Tuning an antibody Fv against a Cro/CI family regulator

The target is a Cro/CI family transcriptional regulator from Hyphomicrobiales, or possibly one domain of it: MLIMNTIKDLFEDLGGTGAVARIISVKHSAASEMRRRGSIPVKYWPAIIAEASARELSVDSDTLVAMHVSNAETAA

The starting binder is an antibody Fv: VH: EVQLVESGGGVVQPGRSLRLSCAASEFTSSVLAMHWVRQAPGKGLEWVALINYFGDNKYYADSVKGRFTISRDNSKNTLYLQMNSLRAEDTAVYYCARQTVLRGRSYLFEAVWGQGTTVTVSS VL: EIVMTQSPAFMSATPGDKVNISCKASQDIKIYVNWYQQKPGEAAIFIIQEASRLAPGISPRFSGSGYGTDFTLTINNIESEDAAYYFCLQDNDFPRTFGGGTKVEIK

Backbone model:
Amino acid sequence: MLIMNTIKDLFEDLGGTGAVARIISVKHSAASEMRRRGSIPVKYWPAIIAEASARELSVDSDTLVAMHVSNAETAA
Amino acid sequence: EVQLVESGGGVVQPGRSLRLSCAASEFTSSVLAMHWVRQAPGKGLEWVALINYFGDNKYYADSVKGRFTISRDNSKNTLYLQMNSLRAEDTAVYYCARQTVLRGRSYLFEAVWGQGTTVTVSS
Amino acid sequence: EIVMTQSPAFMSATPGDKVNISCKASQDIKIYVNWYQQKPGEAAIFIIQEASRLAPGISPRFSGSGYGTDFTLTINNIESEDAAYYFCLQDNDFPRTFGGGTKVEIK
Repeated sequence: MLIMNTIKDLFEDLGGTGAVARIISVKHSAASEMRRRGSIPVKYWPAIIAEASARELSVDSDTLVAMHVSNAETAA
Repeated sequence: EVQLVESGGGVVQPGRSLRLSCAASEFTSSVLAMHWVRQAPGKGLEWVALINYFGDNKYYADSVKGRFTISRDNSKNTLYLQMNSLRAEDTAVYYCARQTVLRGRSYLFEAVWGQGTTVTVSS
Repeated sequence: EIVMTQSPAFMSATPGDKVNISCKASQDIKIYVNWYQQKPGEAAIFIIQEASRLAPGISPRFSGSGYGTDFTLTINNIESEDAAYYFCLQDNDFPRTFGGGTKVEIK
């Protein structure tokens, strides 16, 4: 069982950058940039939350906010 | 087990329209994109269009852009392809498919294609 | 759009052979190529994702390799049921594009 503390952890739990690109239907370069920056535009959050729920992962808006805040602190 | 069934194919004259449907046999917990692929008689595969789960991202092959519209109704687990201004070169078997996502040990989705529905455009 | 050039277009193999099918992309697509098998009169089935990841239920005689622009599907110890068309598909960018296909016949 993985504890998802960062956006990079979320990408890994969802199956990697390629998987996230497919989940939110963007080209791979866009998903790779989101992973590198630790930031997913809010418009993609419903798809992320729904797919995570389908995979029985605990992801909601609050956890996504926490992951973004955690990643920003690490990057600083 | 998920099965995809295409319907709505037929024989039509150039310039006419058809609407293809693709129904899933049961609800899945996955919210992945769906797409259409076609294969002209004796030819290879051509990717046609893709729509994400929420329908806010749609992509088309250049050969159909402006003439075809992909849509989905998630409450019915159904994918649609509205084909307008049909041309002879649109003659093909049309398959619907779910986007495949594999993850090593934990998250595997079946790659699922339907049996196809035949569209013939001739005068 | 990204052009996928597949070769050979046709090959004939004997049971037990090792067969290689090439797919070359017009630009760097890293690992984002998938492989499909289509038997005559049937819909295609998925065999490889992300250049080398074997799909569930597919024989380990199939393998894939490559990075960047050059990709290979390998069929080891080919069997008569492997007679089919094989297609690569890039999903690095939109529109997605298939290679032209390789018809494999078994003698």

Binder residues are marked HC (heavy chain) or LC (light chain), and unmarked residues belong to the target. Numbering runs sequentially along each chain. All structures here are modelled, and all binding effects are predicted from them rather than measured.

The site combines helical residues, including Arg22, His28 and the stretch from Lys43 to Arg55, with a loop formed by Ser25, Val26 and Lys27. At the start, LC Glu50 and LC Asp91 form salt bridges with Arg22, and the LC CDR3 runs alongside the loop to His28. The HC hydrogen-bonds to the backbone around Ser25 and covers Pro46, Ala47 and Ala50. Each mutant is made from, and compared with, the best design so far, called the incumbent.

Does HC Ala33Val + HC Phe54Leu undermine what the starting design does well? HC Ala33 grazes Ser25, while HC Phe54 lies against Pro46 and Ala47.

Prediction: Yes, it undermines it. No reliable pose emerges, so the new contacts are unknown. Valine may crowd a tight spot, or leucine may cover the nonpolar patch less well than a ring, but the pair cannot be separated. The starting design remains the incumbent.

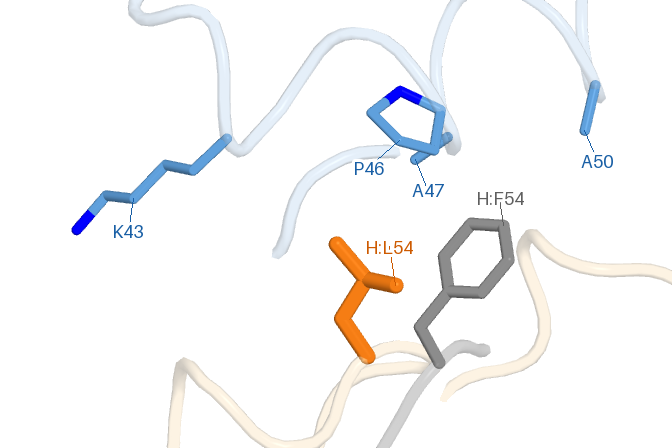
HC Phe54Leu beside Lys43, Pro46, Ala47 and Ala50, with the old side chain gray, the new one orange and target residues blue. Here and below, any dashes link polar atoms that lie close in one sampled model; a bond that most other predictions lack is treated as absent in the text.

How should HC Ala33Gly + LC Asn92Asp rank against the incumbent? HC Ala33 has only its slight contact with Ser25, and LC Asn92 makes a backbone-to-backbone hydrogen bond with His28.

Prediction: Above it, and both mutations are carried forward. The two positions keep their contacts, and the differences appear elsewhere. HC Asp56 gains a salt bridge with Lys43, HC Asn57 a hydrogen bond to Tyr44, and HC Val101 packing on Ile23. HC Val31 leaves Glu51, and HC Phe54 leaves Ala47. Losing a methyl group may let the HC settle differently, and added negative charge may suit this basic region, but neither mutation can be credited alone.

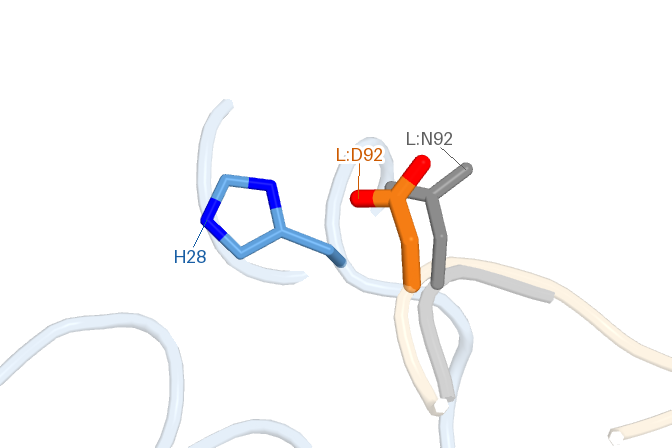
LC Asn92Asp beside His28.

What does LC Tyr32Asn do to affinity? The tyrosine, in CDR1, rests against Gly18 and His28.

Prediction: It leaves affinity about unchanged, and the incumbent stays. The asparagine gives up Gly18 but still packs on His28 and hydrogen-bonds to both Arg22 and His28. LC Lys30 also comes against His28. The polar contacts plausibly compensate for the lost aromatic surface.

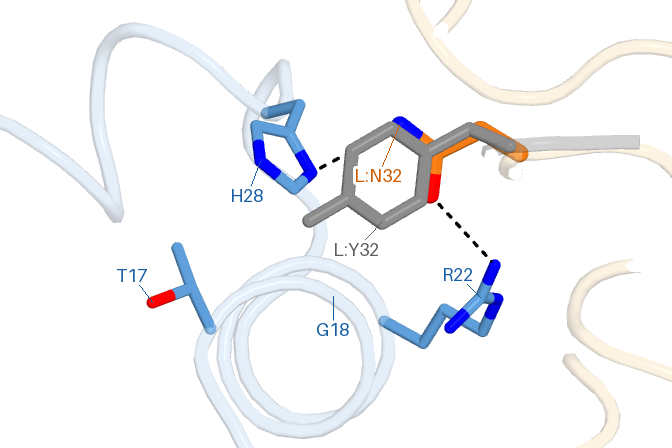
LC Tyr32Asn among Thr17, Gly18, Arg22 and His28.

Does HC Leu50Val weaken the incumbent's hold? This CDR2 leucine only brushes Ser25.

Prediction: Yes, severely, and the mutant is dropped. It has no dependable pose, and such a slight contact does not explain the loss. The leucine may support neighbouring binder loops in a way that the shorter, beta-branched valine cannot.

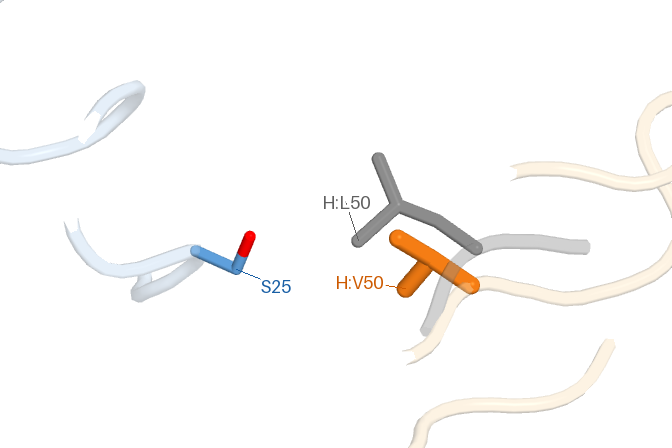
HC Leu50Val near Ser25.

Where should LC Asp91Thr rank? The aspartate, in CDR3, forms a salt bridge with Arg22.

Prediction: Far below the incumbent, with no trustworthy pose. Threonine can hydrogen-bond, but it carries no charge to balance the arginine. Losing that pairing is the likely cause, even with LC Glu50 still present, so the aspartate stays.

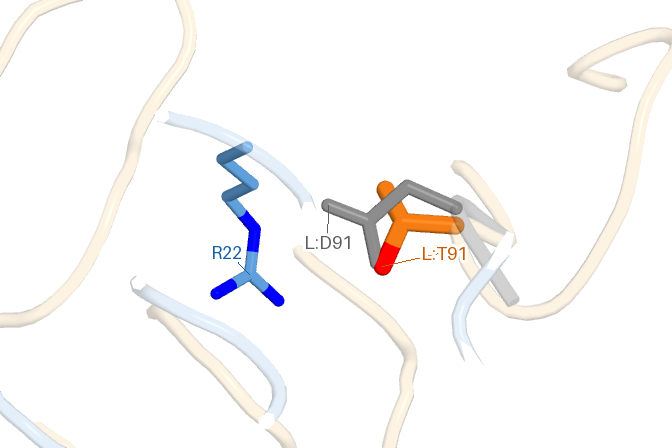
LC Asp91Thr near Arg22, with the mutant laid onto the earlier design's pose.

What happens to affinity with HC Val31Asn + HC Val101Arg? HC Val31, in CDR1, packs against Ala47 and Ala50, and HC Val101, in CDR3, against Arg22 and Ile23.

Prediction: It falls, and neither mutation is kept. The asparagine retains only Ala50. The arginine abandons the valine's partners and forms a salt bridge with Glu51, but lies against the like-charged Arg55. HC Arg103 loses its own bridge to Glu51, so that pairing merely changes hands. HC Ser106 gains a backbone hydrogen bond to Arg55 as HC Leu102 loses one, and HC Asn57 lets go of the Ser25 backbone. Reduced nonpolar packing and charge repulsion could both contribute.

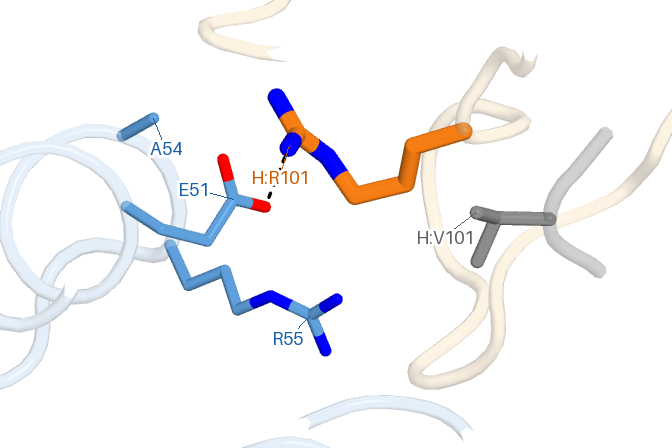
HC Val101Arg with Glu51, Ala54 and Arg55, the old binder laid onto the new pose.

Does LC Phe94Ile undercut the incumbent? The CDR3 phenylalanine lies across Val26 and Lys27 in the target's loop.

Prediction: Yes, by a wide margin, and it is set aside. No convincing pose is found. Isoleucine is also hydrophobic, which suggests that this spot needs the reach or flat face of the ring.

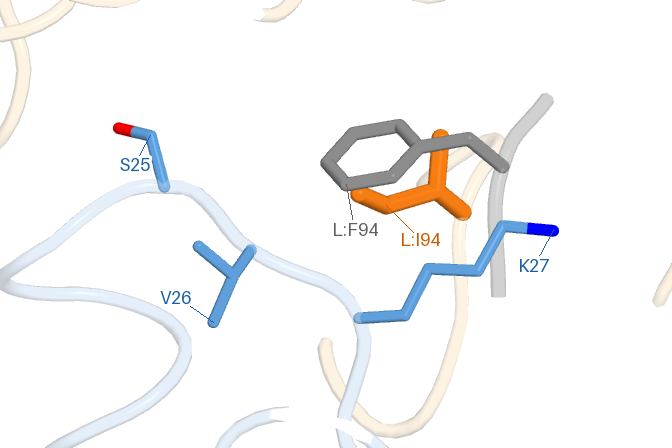
LC Phe94Ile beside Ser25, Val26 and Lys27.

How does HC Val31Leu compare with the incumbent? The valine sits on Ala47 and Ala50.

Prediction: It ranks higher and becomes the incumbent. Leucine keeps both alanines and extends to Pro46. Small nonpolar side chains leave an accessible patch on this helix, and the longer leucine probably buries more of it. That reading also fits the reduced contact of asparagine here, although asparagine was tried only in a pair.

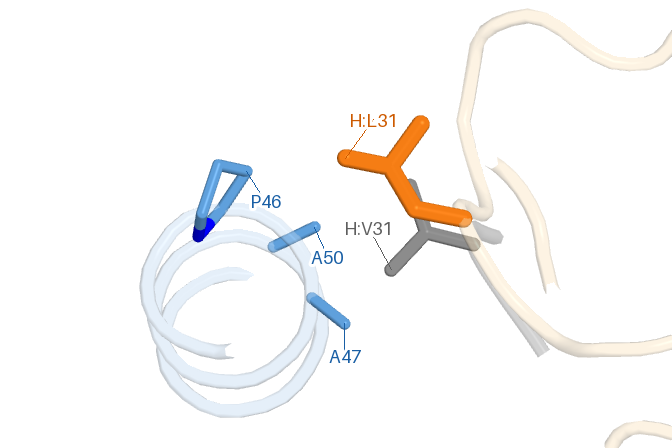
HC Val31Leu with Pro46, Ala47 and Ala50.

What does HC Ser29Phe + HC Ser30Gly do to affinity? Neither CDR1 serine has a steady contact with the target.

Prediction: It lowers affinity sharply, so both serines stay. The replacements make no steady contact either. Farther off, LC Tyr32 loses a hydrogen bond to His28 while the LC Asp91 backbone gains one, an exchange that hardly explains the drop. A change in the shape of the HC loop is possible.

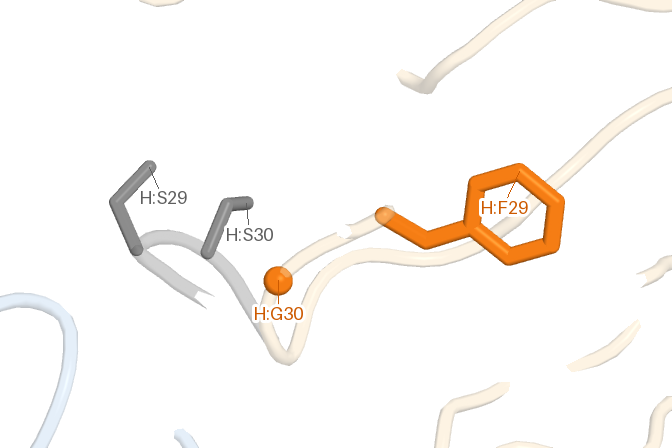
HC Ser29Phe + HC Ser30Gly, with the old binder laid onto the new pose and no target residue close enough to draw.

Does HC Ser30Gly + LC Arg96Gln erode the incumbent's binding? Neither HC Ser30 nor LC Arg96, in CDR3, touches the target consistently.

Prediction: Yes, and the incumbent stands. The glycine just grazes Ala50, and the glutamine makes no lasting contact. The interface offers no clear explanation. Glycine could loosen its loop, or the arginine could have a structural role within the Fv.

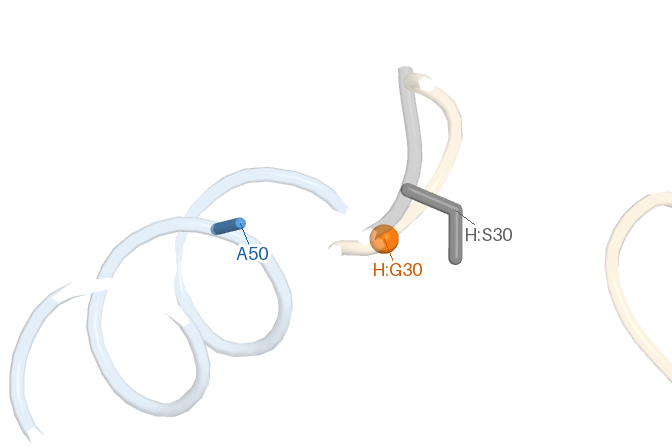
HC Ser30Gly near Ala50.

How should HC Asn57Ser + LC Asp93Asn be ranked? HC Asn57 hydrogen-bonds to Tyr44 and the Ser25 backbone, while LC Asp93 packs against Lys27.

Prediction: Below the incumbent, so neither is adopted. The serine loses those hydrogen bonds and only skims Lys43. The new LC asparagine still packs on Lys27, and LC Phe94 adds contact with Ser25. Serine seems too short to link the target's loop and helix, though removing a negative charge beside Lys27 may also cost something.

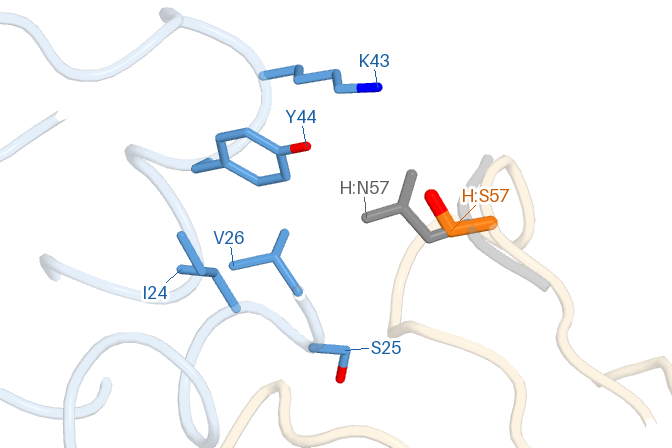
HC Asn57Ser among Ile24, Ser25, Val26, Lys43 and Tyr44.

What effect does HC Gly104Ser have on affinity? This CDR3 glycine makes only a glancing contact with Arg55.

Prediction: It raises affinity, and the mutant becomes the incumbent. The serine has no steady target contact, so direct interactions do not account for the gain. Serine allows fewer backbone conformations than glycine and may steady the loop that faces Glu51 and Arg55.

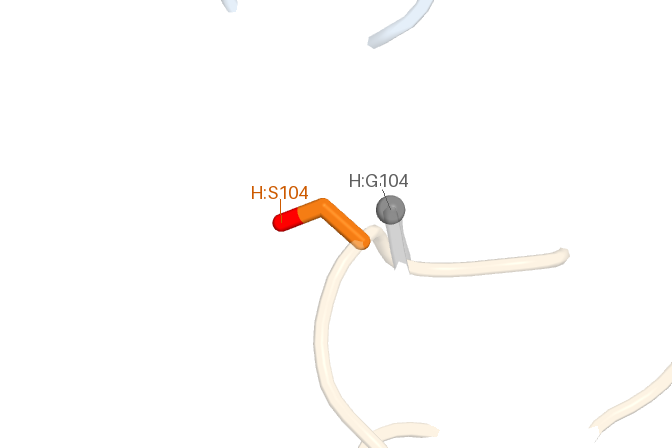
HC Gly104Ser, with no target residue close enough to draw.

Does HC Ser29Phe on its own undermine the incumbent? In this design the serine lightly touches Ala50.

Prediction: Yes, greatly, and it is discarded. The phenylalanine finds no steady partner on the target. It may therefore also have driven the loss in the earlier pair with HC Ser30Gly. Contacts explain little, but the bulky ring may distort the loop that positions HC Leu31.

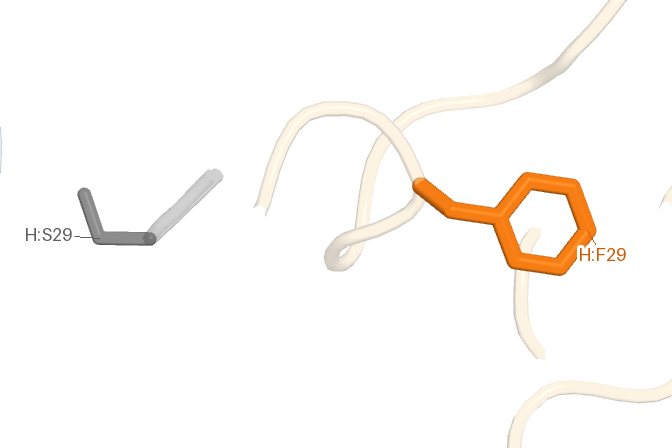
HC Ser29Phe, with the old binder laid onto the new pose and no target residue near enough to show.

Where does HC Asp56Arg rank against the incumbent? This CDR2 aspartate forms a salt bridge with Lys43.

Prediction: Far below it, and the aspartate is retained. The mutant yields no reliable pose. Reversing the charge probably replaces attraction to the lysine with repulsion, while also adding bulk.

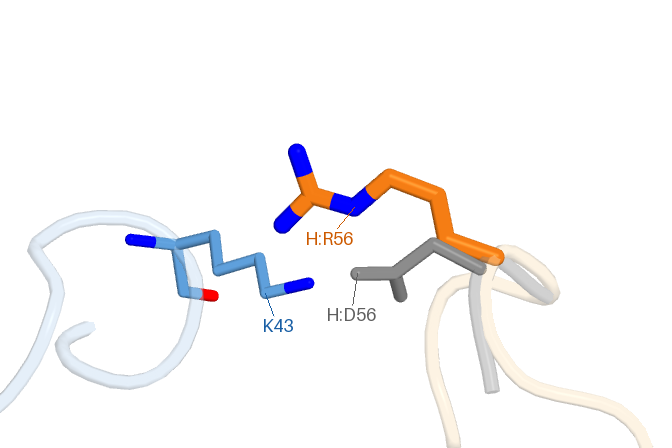
HC Asp56Arg near Lys43, with the mutant laid onto the earlier design's pose.

What does LC Phe94Ala do to affinity? The ring still covers Val26 and Lys27.

Prediction: It lowers affinity steeply, and the incumbent holds. Alanine scarcely reaches Lys27. HC Tyr59 now packs on that lysine but loses its hydrogen bond to the Ser25 backbone, and LC Asp93 gains a salt bridge with Lys27. These adjustments apparently cannot replace the ring. Together with the isoleucine result, this points to a need for a broad aromatic side chain.

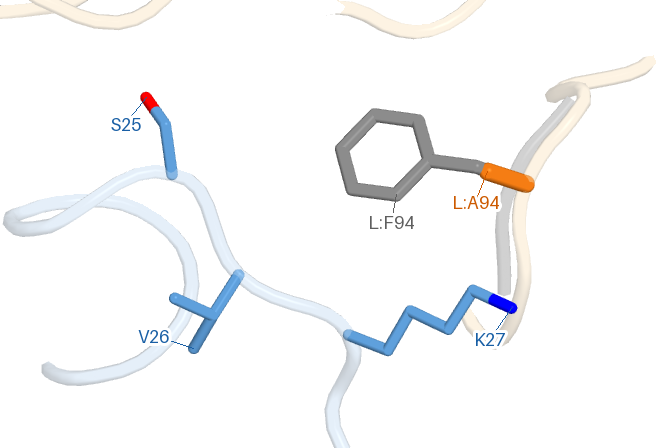
LC Phe94Ala beside Ser25, Val26 and Lys27.

The best design overall carries HC Val31Leu + HC Ala33Gly + HC Gly104Ser + LC Asn92Asp. It is predicted to bind far better than the start, with moderate confidence in the modelled interface.

Its sequence is: VH: EVQLVESGGGVVQPGRSLRLSCAASEFTSSLLGMHWVRQAPGKGLEWVALINYFGDNKYYADSVKGRFTISRDNSKNTLYLQMNSLRAEDTAVYYCARQTVLRSRSYLFEAVWGQGTTVTVSS VL: EIVMTQSPAFMSATPGDKVNISCKASQDIKIYVNWYQQKPGEAAIFIIQEASRLAPGISPRFSGSGYGTDFTLTINNIESEDAAYYFCLQDDDFPRTFGGGTKVEIK

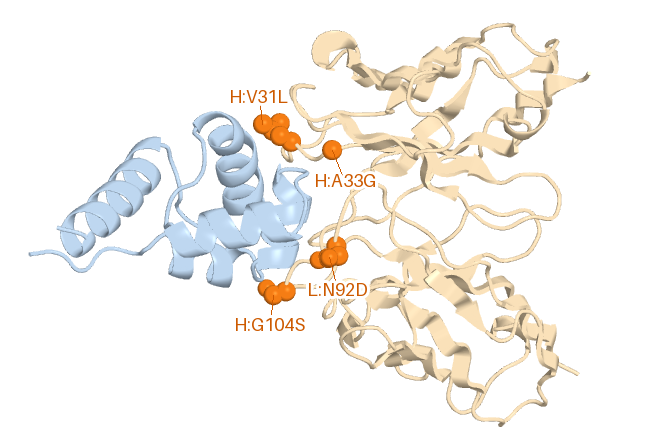
The final complex, with the target pale blue, the binder pale orange and side chains that differ from the start as orange spheres.

For this target, the predictions favor acidic side chains facing its basic residues: LC Asp91, alongside LC Glu50, at Arg22, and HC Asp56 at Lys43. They favor an aromatic ring at LC 94 over Val26 and Lys27, and leucine at HC 31 over Pro46, Ala47 and Ala50. His28 accepts either tyrosine or asparagine at LC 32. Less certainly, since the evidence comes from paired mutations, they favor glycine at HC 33 together with aspartate at LC 92, asparagine at HC 57 to link Ser25 and Tyr44, and valine at HC 101 against Arg22 and Ile23. In the final model, HC Arg103 and HC Arg105 pair with Glu51 and Glu56, though neither was varied, and serine is preferred to glycine between them.

The predictions argue against removing the charge at LC 91, reversing it at HC 56, or giving up the ring at LC 94, and they suggest caution with additional positive charge near Arg55. They also disfavor phenylalanine at HC 29 and valine at HC 50, positions that matter despite having almost no contact with the target.